Researcher: The target is an isochorismatase-like domain-containing protein from Paenibacillus, possibly just one domain of it.

Target sequence: MVALVRVSSKDLKDIPNPKLDSPAPPLNLPEGWDQILPEMQVTETDHIITKKQWGAFYGTELDLQLRRRGINTIVLCGIATELGVDTTAREAFMHGYQLILAIDAMTGFTQTGHDYVKNFIFPRIGRIRTTQEIISALAEPSNE

Starting minibinder, 79 residues: MKNPALLGPDDPHPKEFLRVVLFGASGAEIDEVYDERKAEAKFMGGEAPPREEMMRNHRKMFENALALKQAVKAHDARQ

The predicted pose of the binder on its target:
């Protein structure tokens, strides 16, 4: 199963709006901001998951879809490493999924934040792998 | 041979339980939103990479994510 996750909101009233000690940067949402980019080559067999915050599980059908398909292991990738990816990884851990963290299929807003998650969070909740390591394992034919 | 880095000695039959959840980022091209990303990085107490580096990082992430998606679909088709 392949799940493609996006953020989308019709009126921005269904996303978190916390009060902060400093004003957050202005939110600028150019046309197409909530569309899955063409680079992902979406197909009819892809599951589209719409989230309203950093975590891909909270308030979505993701856990339901995985459980009903008997899925217990997740290969996780995406952006941003220190926000949406980290939050989703921790949610998956709390739900009891096994995690394979495709570290070179992730990027963050800062190298410091990416390295924190990679070095201090991910080793406690899953297995860190490269894309090529994962592809090689999946591409190996079953012996005869 | 199976990739040893993917599997541990105590893993259950991995081909039966291995599944992929890919997170494709929605959003505009980095050229359109780089200044916003830089401002977000600063707000988080960090520093964004230069524009060209951020664009390379996103391209690499998407290329790898697409490759993972294709590999999972090919693997599932053989099971």
């Amino acid at each position: 199963m392949v799940a493609l996750v996006r953020v989308s909101s019709k009126d921005l009233k269904d996303i978190p709006n916390p009060k902060l000690d400093s004003p957050a940067p202005p939110l600028n949402l150019p046309e197409g901001w909530d569309q899955i980019l063409p680079e992902m080559q979406v197909t009819e067999t892809d599951h589209i998951i719409t989230k309203k915050q950093w975590g891909a599980f909270y308030g979505t059908e993701l856990d339901l879809q995985l459980r009903r398909r008997g899925i217990n292991t997740i290969v996780l990738c995406g952006i941003a490493t220190e926000l949406g990816v980290d939050t989703t990884a921790r949610e998956a851990f709390m739900h009891g999924y096994q995690l394979i963290l495709a570290i070179d299929a992730m990027t963050g807003f800062t190298q410091t934040g990416h390295d924190y998650v990679k070095n201090f969070i991910f080793p406690r909740i899953g297995r860190i792998r490269t894309t090529q390591e994962i592809i090689s394992a999946l591409a190996e034919p079953s012996n005869e | 041979m199976k990739n040893p880095a993917l599997l541990g000695p105590d893993d259950p039959h991995p081909k039966e339980f291995l599944r992929v959840v890919l997170f494709g980022a929605s959003g505009a091209e980095i050229d359109e939103v780089y200044d916003e990303r830089k401002a977000e990085a600063k707000f988080m107490g960090g520093e964004a990479p230069p524009r060209e580096e951020m664009m390379r990082n996103h391209r690499k992430m998407f290329e790898n994510a697409l490759a993972l998606k294709q590999a999972v679909k090919a693997h599932d088709a053989r099971q």

How does the binder sit?

Modeller: Every structure and outcome here is a computer prediction, not a measurement. Binder residues 19 to 23 lie along the target's strands, with backbone hydrogen bonds to Ala3 and Val75. The binder's second helix covers target Phe109 and the loop around Pro25, while its third runs from target Thr107 to Asp46 and Leu138. This is our first template, the best design so far, on which substitutions are made.

Researcher: Binder Ala28 rests against target Pro30. Should alanine 28 to leucine bind worse than the template?

Modeller: No, it should bind about the same, so the template stays. Leucine also reaches target Trp33, but that extra contact apparently adds little.

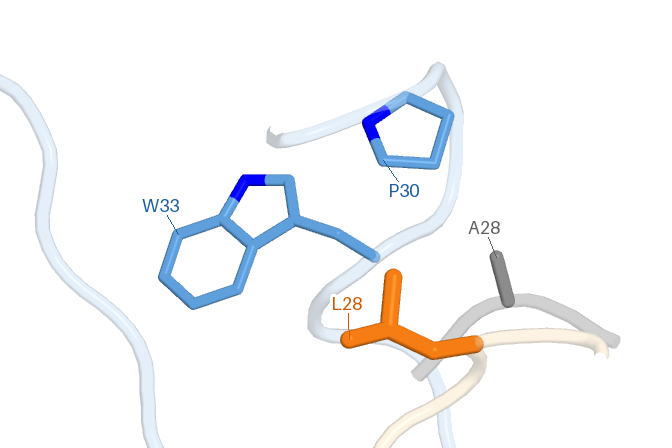
Alanine 28 to leucine beside Pro30 and Trp33, with the old side chain gray, the new one orange and target residues blue. Dashes in these pictures mark polar contacts in a single prediction; the description keeps to bonds found in a majority of the models.

Researcher: Binder Gly8 only grazes target Arg127, and Pro9 has no steady partner. Do glycine 8 to isoleucine and proline 9 to isoleucine make a stronger binder?

Modeller: Yes, it is predicted to be stronger, and becomes the template. The pose shifts, and the binder's first strand now hydrogen-bonds into the target's sheet. Ile8 pairs with target Ala3 and Val5 and packs against Leu4, Met40 and Cys77. Ile9 pairs with target Cys77 and Ile79 and packs against Val5, Leu76, Gly84, Val85 and Thr88. Isoleucine favors strands, whereas glycine is floppy and proline lacks a backbone NH. That probably helps, though neither substitution can be credited alone.

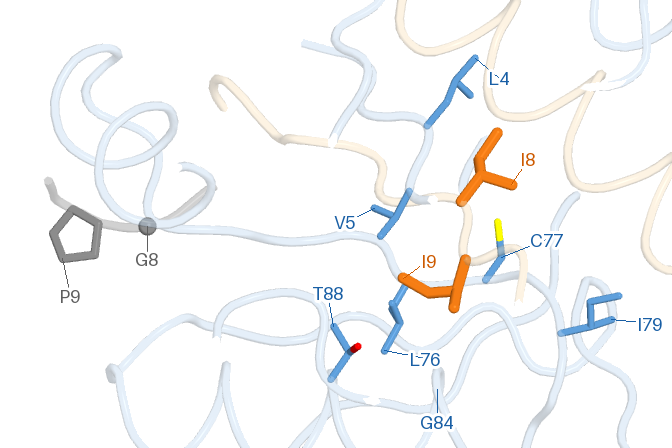
Glycine 8 to isoleucine and proline 9 to isoleucine near target Leu4, Val5, Leu76 and Cys77, with the old binder laid onto the new pose.

Researcher: Binder Ala5 packs against target Ile71 and pairs with Thr73 and Val75, while binder His13 brushes target Ile79. Rate alanine 5 to tryptophan with histidine 13 to methionine.

Modeller: Most likely harmful to predicted binding, so we drop both. Trp5 pairs with target Met1 instead and lies against Val75, Ile100 and Leu138, while Met13 makes only glancing contacts. Binder Asp11 loses its salt bridge to target Lys51. The bulky ring may push the strand out of register.

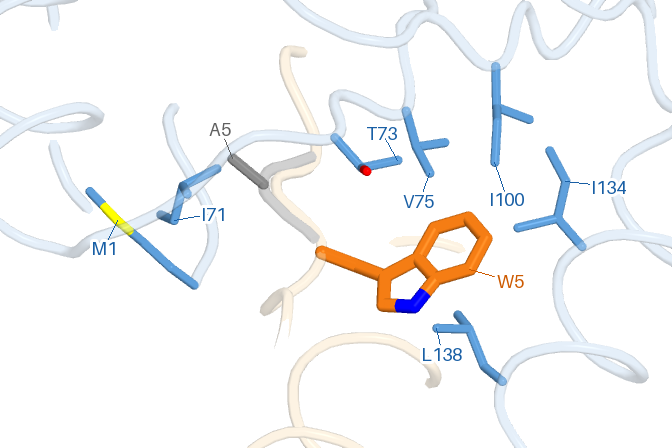
Alanine 5 to tryptophan among target Met1, Ile71, Thr73, Val75, Ile100 and Leu138.

Researcher: Binder Leu7 pairs with target Val75 and Cys77 and packs against Leu62, Ile74 and Leu76. Binder Phe43 covers target Ser22 through Pro25. What's the verdict on leucine 7 to glutamate with phenylalanine 43 to leucine?

Modeller: Unfavorable: much weaker predicted binding, and the template stands. The pose shifts, Glu7 has no steady contact, and Leu43 keeps only target Pro25. Burying a charge among hydrophobic residues is probably costly, though losing the aromatic ring could matter too.

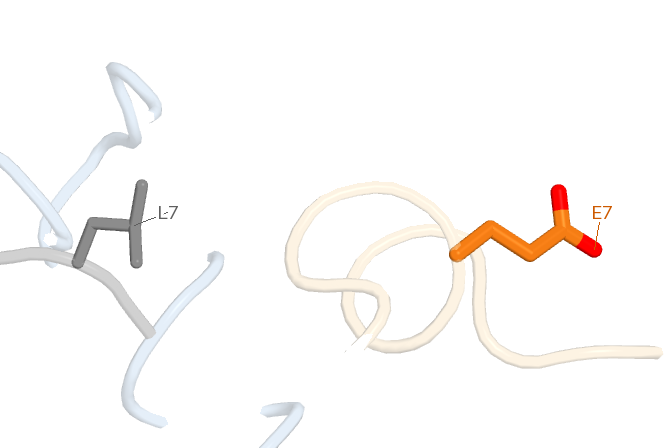
Leucine 7 to glutamate, with the old binder laid onto the new pose and no target residue close enough to draw.

Researcher: Binder Arg37 lies against target Phe109. Should arginine 37 to methionine bind worse?

Modeller: No, it should bind better, and this design becomes the template. Met37 keeps that contact, binder Met54 joins it on Phe109, and binder Phe43 reaches target Leu20. A flexible, uncharged side chain plausibly suits the hydrophobic cluster around this ring.

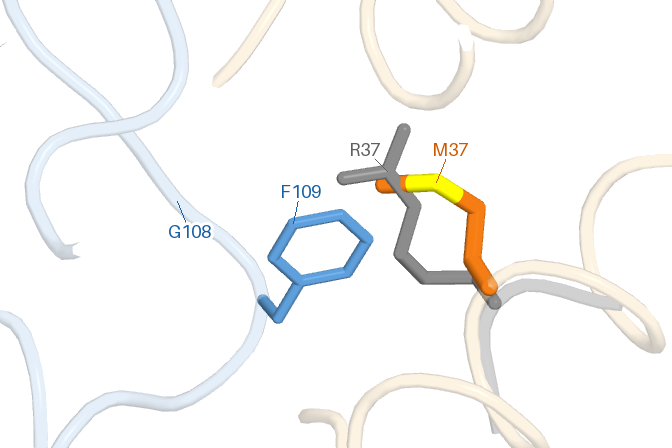
Arginine 37 to methionine beside target Gly108 and Phe109.

Researcher: Binder Met61 packs against target Gly78, Ile79, Ala105, Met106 and Thr107. Is the methionine 61 to glutamate design stronger?

Modeller: No, it is expected to bind about as well, so methionine stays. Glutamate touches the same residues, perhaps because its carbon chain fills similar space.

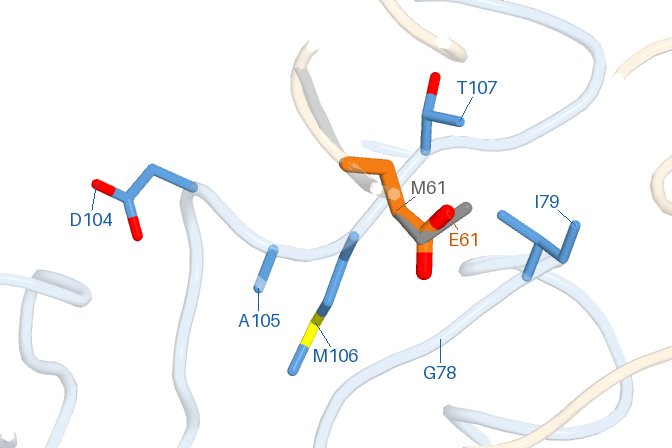
Methionine 61 to glutamate beside target Gly78, Ile79 and Asp104 through Thr107.

Researcher: At that same site, rate methionine 61 to serine.

Modeller: Most likely very harmful, by the prediction, and we discard it. Serine touches only target Ala105 and Met106. Since charged glutamate is tolerated, the likely problem is the gap a short side chain leaves.

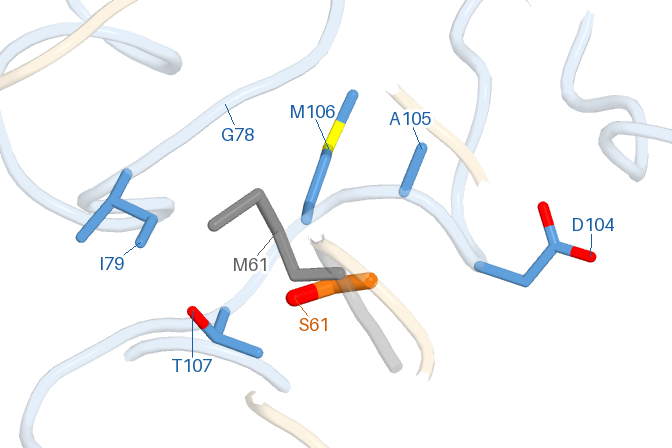
Methionine 61 to serine beside target Gly78, Ile79 and Asp104 through Thr107.

Researcher: And the verdict on methionine 61 to isoleucine?

Modeller: Indifferent: no real change in predicted binding, or in the template. Isoleucine misses target Gly78 but keeps the rest. Together these designs suggest that the position needs enough bulk to reach target Ile79 and Thr107.

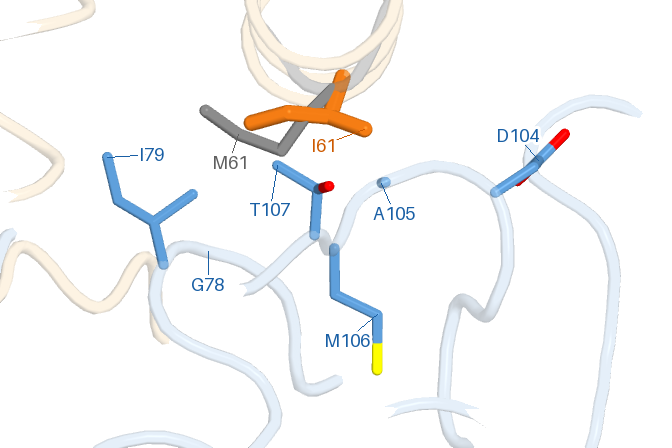
Methionine 61 to isoleucine beside target Gly78, Ile79 and Asp104 through Thr107.

Researcher: Binder Ile8 sits against target Leu4, Met40 and Cys77, and binder Phe23 now touches target Glu39. Should isoleucine 8 to leucine with phenylalanine 23 to histidine bind worse?

Modeller: No, it should match the template, which we keep. Leu8 preserves the packing and backbone pairing, and His23 hydrogen-bonds to Glu39. Position 8 seems to accept either hydrophobic shape.

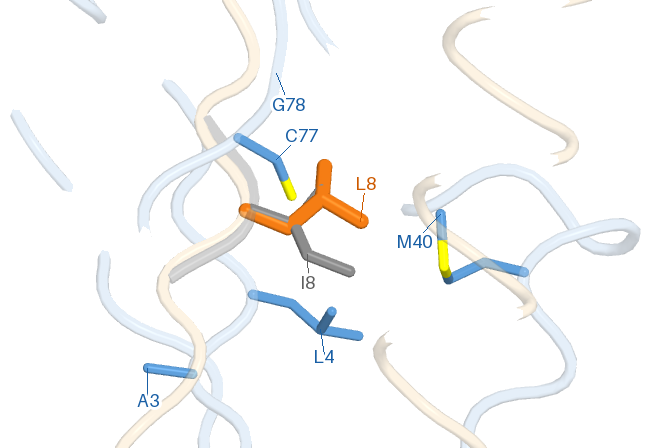
Isoleucine 8 to leucine among target Ala3, Leu4, Met40, Cys77 and Gly78.

Researcher: Binder Leu66 touches target Met40 and Gln41. Does leucine 66 to isoleucine bind more strongly?

Modeller: No, modelled binding is about equal, so leucine stays. Isoleucine keeps Met40 and lets go of Gln41, a contact that appears dispensable.

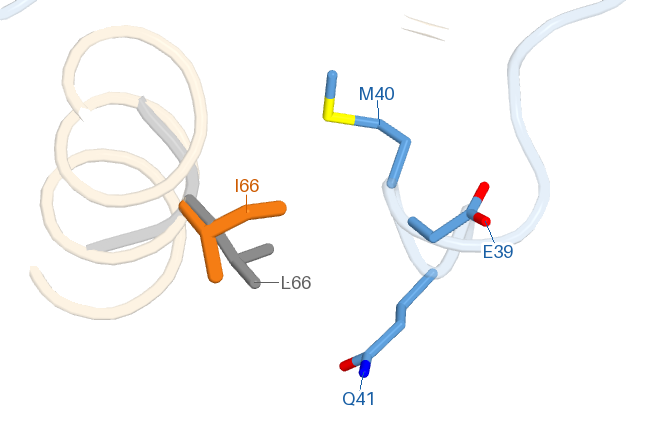
Leucine 66 to isoleucine beside target Glu39, Met40 and Gln41.

Researcher: Binder Asp10 pairs with target Val5 through its backbone, and binder Met44 packs against target Glu82, Leu83 and Phe109. Rate aspartate 10 to tyrosine with methionine 44 to leucine.

Modeller: Most likely neutral for predicted binding, and neither is adopted. Tyr10 keeps the pairing and adds target Met40 and Ile79, while Leu44 retains only Phe109 and binder Ile8 loses Met40. Gains and losses may cancel.

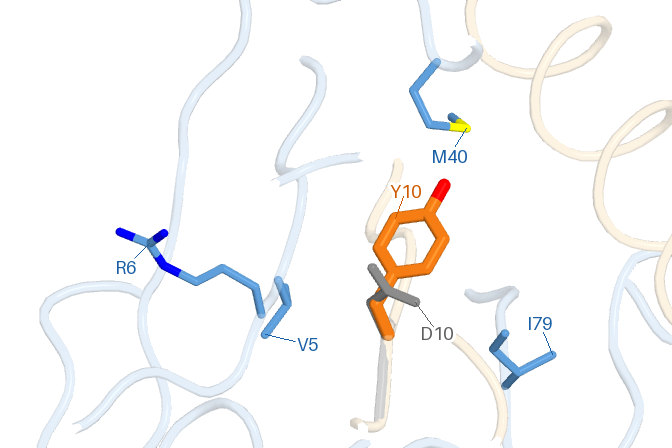
Aspartate 10 to tyrosine near target Val5, Arg6, Met40 and Ile79.

Researcher: Binder Met1 lies against target Ile100 and Leu138. What's the verdict on methionine 1 to aspartate?

Modeller: Unfavorable: far weaker predicted binding, so methionine remains. Asp1 moves to target Thr73, with a hydrogen bond there and a salt bridge to Arg127. Binder Pro4 loses target Leu138, and binder Leu6 loses target Val2. The new polar contacts apparently cannot replace a hydrophobic anchor.

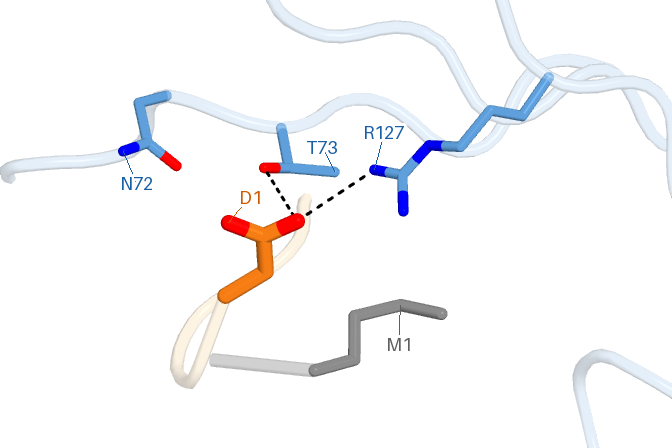
Methionine 1 to aspartate near target Asn72, Thr73 and Arg127, with the old binder laid onto the new pose.

Researcher: Binder Glu16 rests on target Pro30, and binder Glu47 skims target Phe109 through Gln111. Should glutamate 16 to aspartate with glutamate 47 to asparagine bind worse?

Modeller: Yes, it should bind worse than the template, so both are dropped. Asp16 leaves Pro30 and only grazes target Leu37, while Asn47 stays peripheral. Binder His13 and Pro14 lose target Leu27 and Ile79, respectively. Aspartate, shorter and less suited to helices, may unsettle this stretch, but the two effects aren't separated.

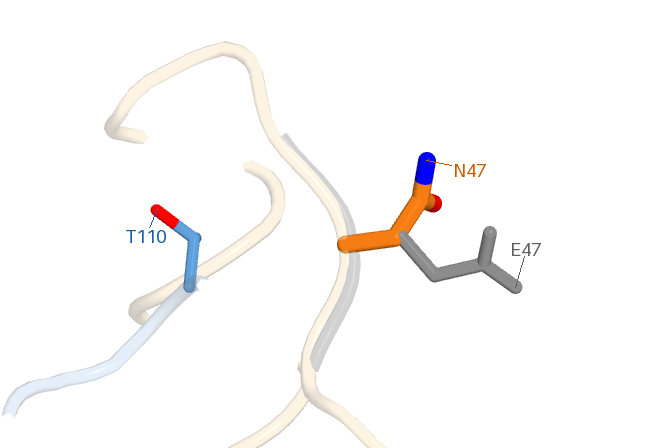
Glutamate 47 to asparagine near target Thr110.

Researcher: Binder Pro14 nestles against target Ile79, Ala80 and Phe109. Is proline 14 to tryptophan a stronger binder?

Modeller: No, it is predicted to be weaker, and proline stays. Tryptophan adds target Thr107 and Gly108, but binder Asp11 loses its salt bridge to target Lys51 and its hydrogen bonds to Ile79 and Ala80. The large ring probably displaces that neighboring loop.

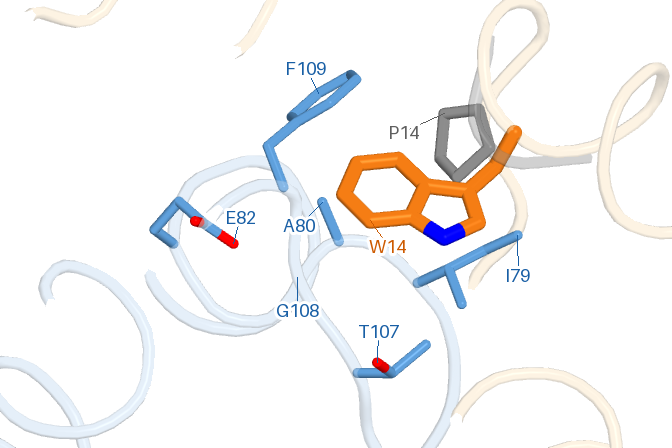
Proline 14 to tryptophan among target Ile79, Ala80, Glu82 and Thr107 through Phe109.

Researcher: Binder Phe62 packs against target Glu39 and Met40. Rate phenylalanine 62 to leucine.

Modeller: Most likely very harmful to modelled binding, so we keep phenylalanine. Leucine touches target Leu37 and Met40, and the pose shifts: binder Val20 and Leu22 pair with the target's first strand, and binder Met1 loses its anchor. The local contacts don't explain so large a change, though the ring may support the binder's own fold.

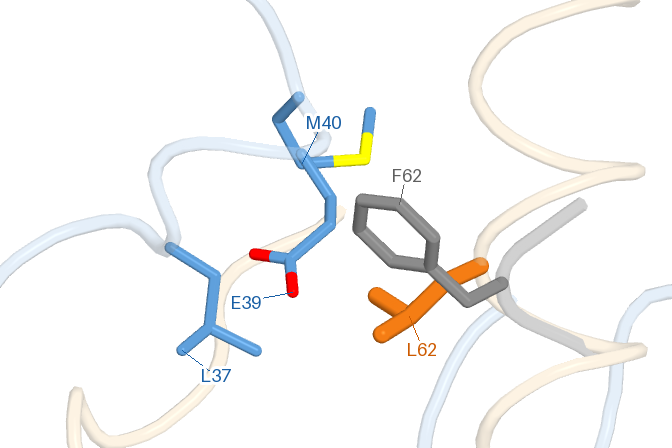
Phenylalanine 62 to leucine beside target Leu37, Glu39 and Met40.

Researcher: Binder Asp76 and Arg78 hydrogen-bond to the backbones of target Met1 and Leu138, respectively. What's the verdict on aspartate 76 to asparagine with arginine 78 to alanine?

Modeller: Indifferent: predicted binding hardly changes, and the template stays. Asn76 only brushes target Met1, and Ala78 has no steady partner. Hydrogen bonds at the end of a helix probably add little when water can replace them.

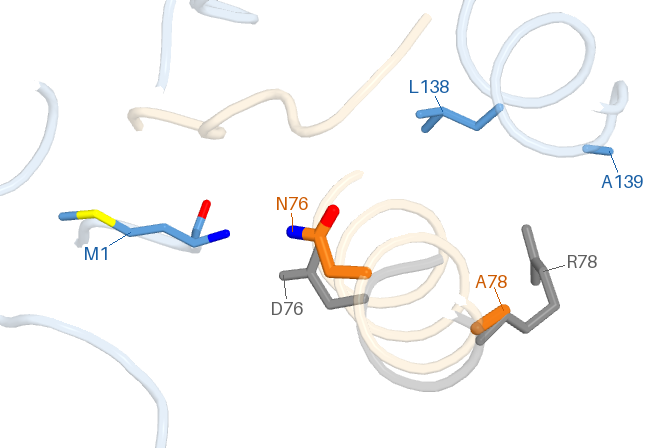
Aspartate 76 to asparagine and arginine 78 to alanine near target Met1, Leu138 and Ala139.

Researcher: Binder Leu6 pairs with target Met1 and Ala3 and packs against Val2 and Val75. Binder Ala39 touches target Pro25. Should leucine 6 to arginine with alanine 39 to threonine bind worse?

Modeller: Yes, it should bind far worse, so neither is kept. The pose shifts and Arg6 has no lasting contact, whereas Thr39 still touches Pro25. A charge between valines is the likelier cause, though it isn't tested alone.

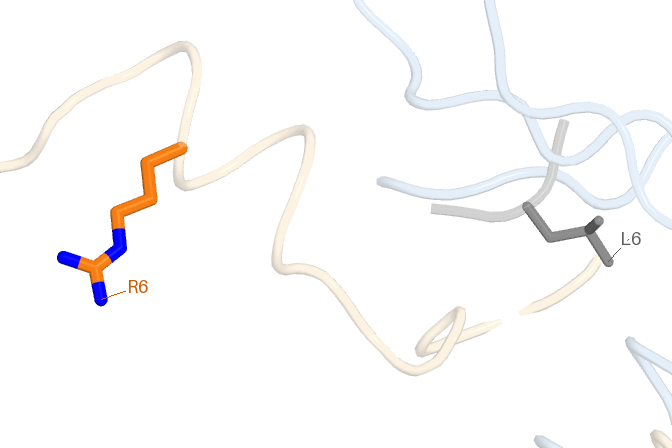
Leucine 6 to arginine, with the old binder laid onto the new pose and no target residue close enough to draw.

Researcher: Binder Ile8 pairs with target Ala3 and Val5 and packs against Leu4, Met40 and Cys77, while binder Leu22 touches target Glu39. Do isoleucine 8 to arginine and leucine 22 to phenylalanine strengthen binding?

Modeller: No, predicted binding is much weaker, and the template holds. Arg8 comes away from the target, and in the shifted pose Phe22 takes over its backbone pairing and its contacts with Met40 and Cys77. Arginine may be excluded from this hydrophobic site, phenylalanine may compete for it, or both.

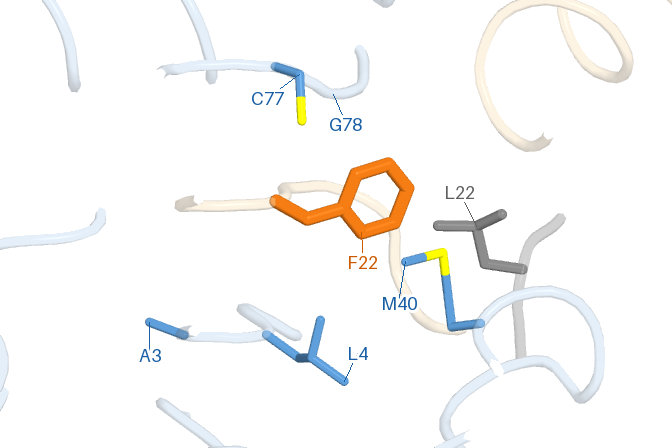
Leucine 22 to phenylalanine near target Ala3, Leu4, Met40 and Cys77, with the old binder laid onto the new pose.

Researcher: Binder Pro4 pairs with target Met1 and touches Leu138, while binder Glu47 skims target Phe109 through Gln111. Rate proline 4 to valine with glutamate 47 to tyrosine.

Modeller: Most likely neutral in predicted binding, leaving the template unchanged. Val4 keeps the pairing and packs against target Thr73 instead, and Tyr47 remains marginal. Both positions seem fairly tolerant.

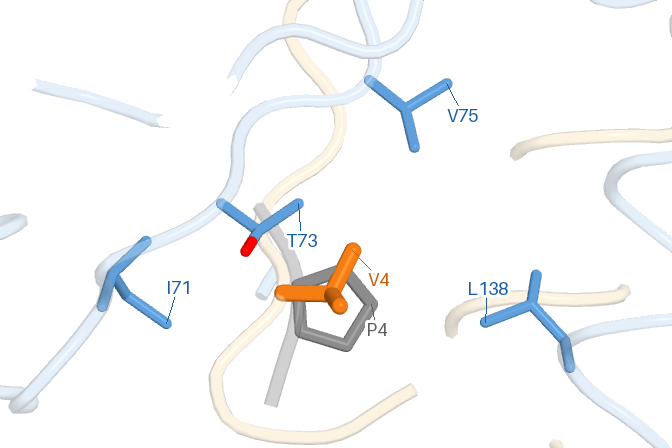
Proline 4 to valine near target Ile71, Thr73, Val75 and Leu138.

Researcher: Which design is best overall?

Modeller: The one carrying glycine 8 to isoleucine, proline 9 to isoleucine and arginine 37 to methionine. It is predicted to bind far better than the start, with a confidently modelled interface.

Its sequence: MKNPALLIIDDPHPKEFLRVVLFGASGAEIDEVYDEMKAEAKFMGGEAPPREEMMRNHRKMFENALALKQAVKAHDARQ

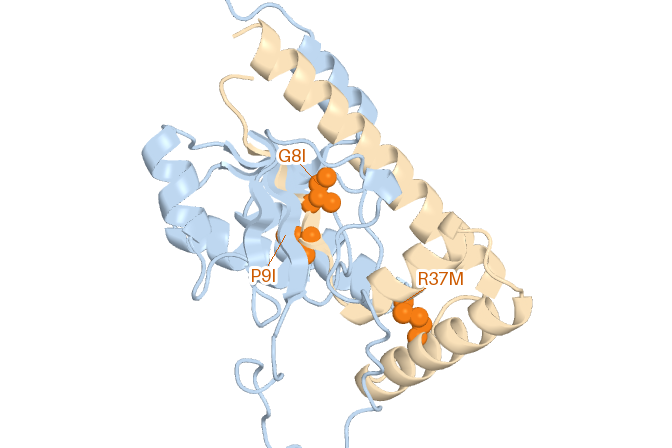
The whole final complex, with the target pale blue, the binder pale orange and side chains that differ from the start as orange spheres.

Researcher: So what does this target want from a binder?

Modeller: The predictions favor a strand at binder positions 5 to 10 that pairs with target Met1 to Val5 on one side and Thr73 to Ile79 on the other. They favor hydrophobic side chains at binder 6 through 9, anchored by Met1 against target Ile100 and Leu138. Compact residues at binder 5 and 14 seem to preserve the link from binder Asp11 to target Lys51. On the binder's helices, they favor methionine over arginine at 37 against target Phe109, a side chain at 61 big enough to reach target Ile79 and Thr107, and phenylalanine at 62 beside target Met40.

They argue against aspartate at binder position 1, tryptophan at 14, serine at 61 and leucine at 62. Charges at 6, 7 or 8, tryptophan at 5 and aspartate at 16 also look best avoided, although each appears only alongside another substitution.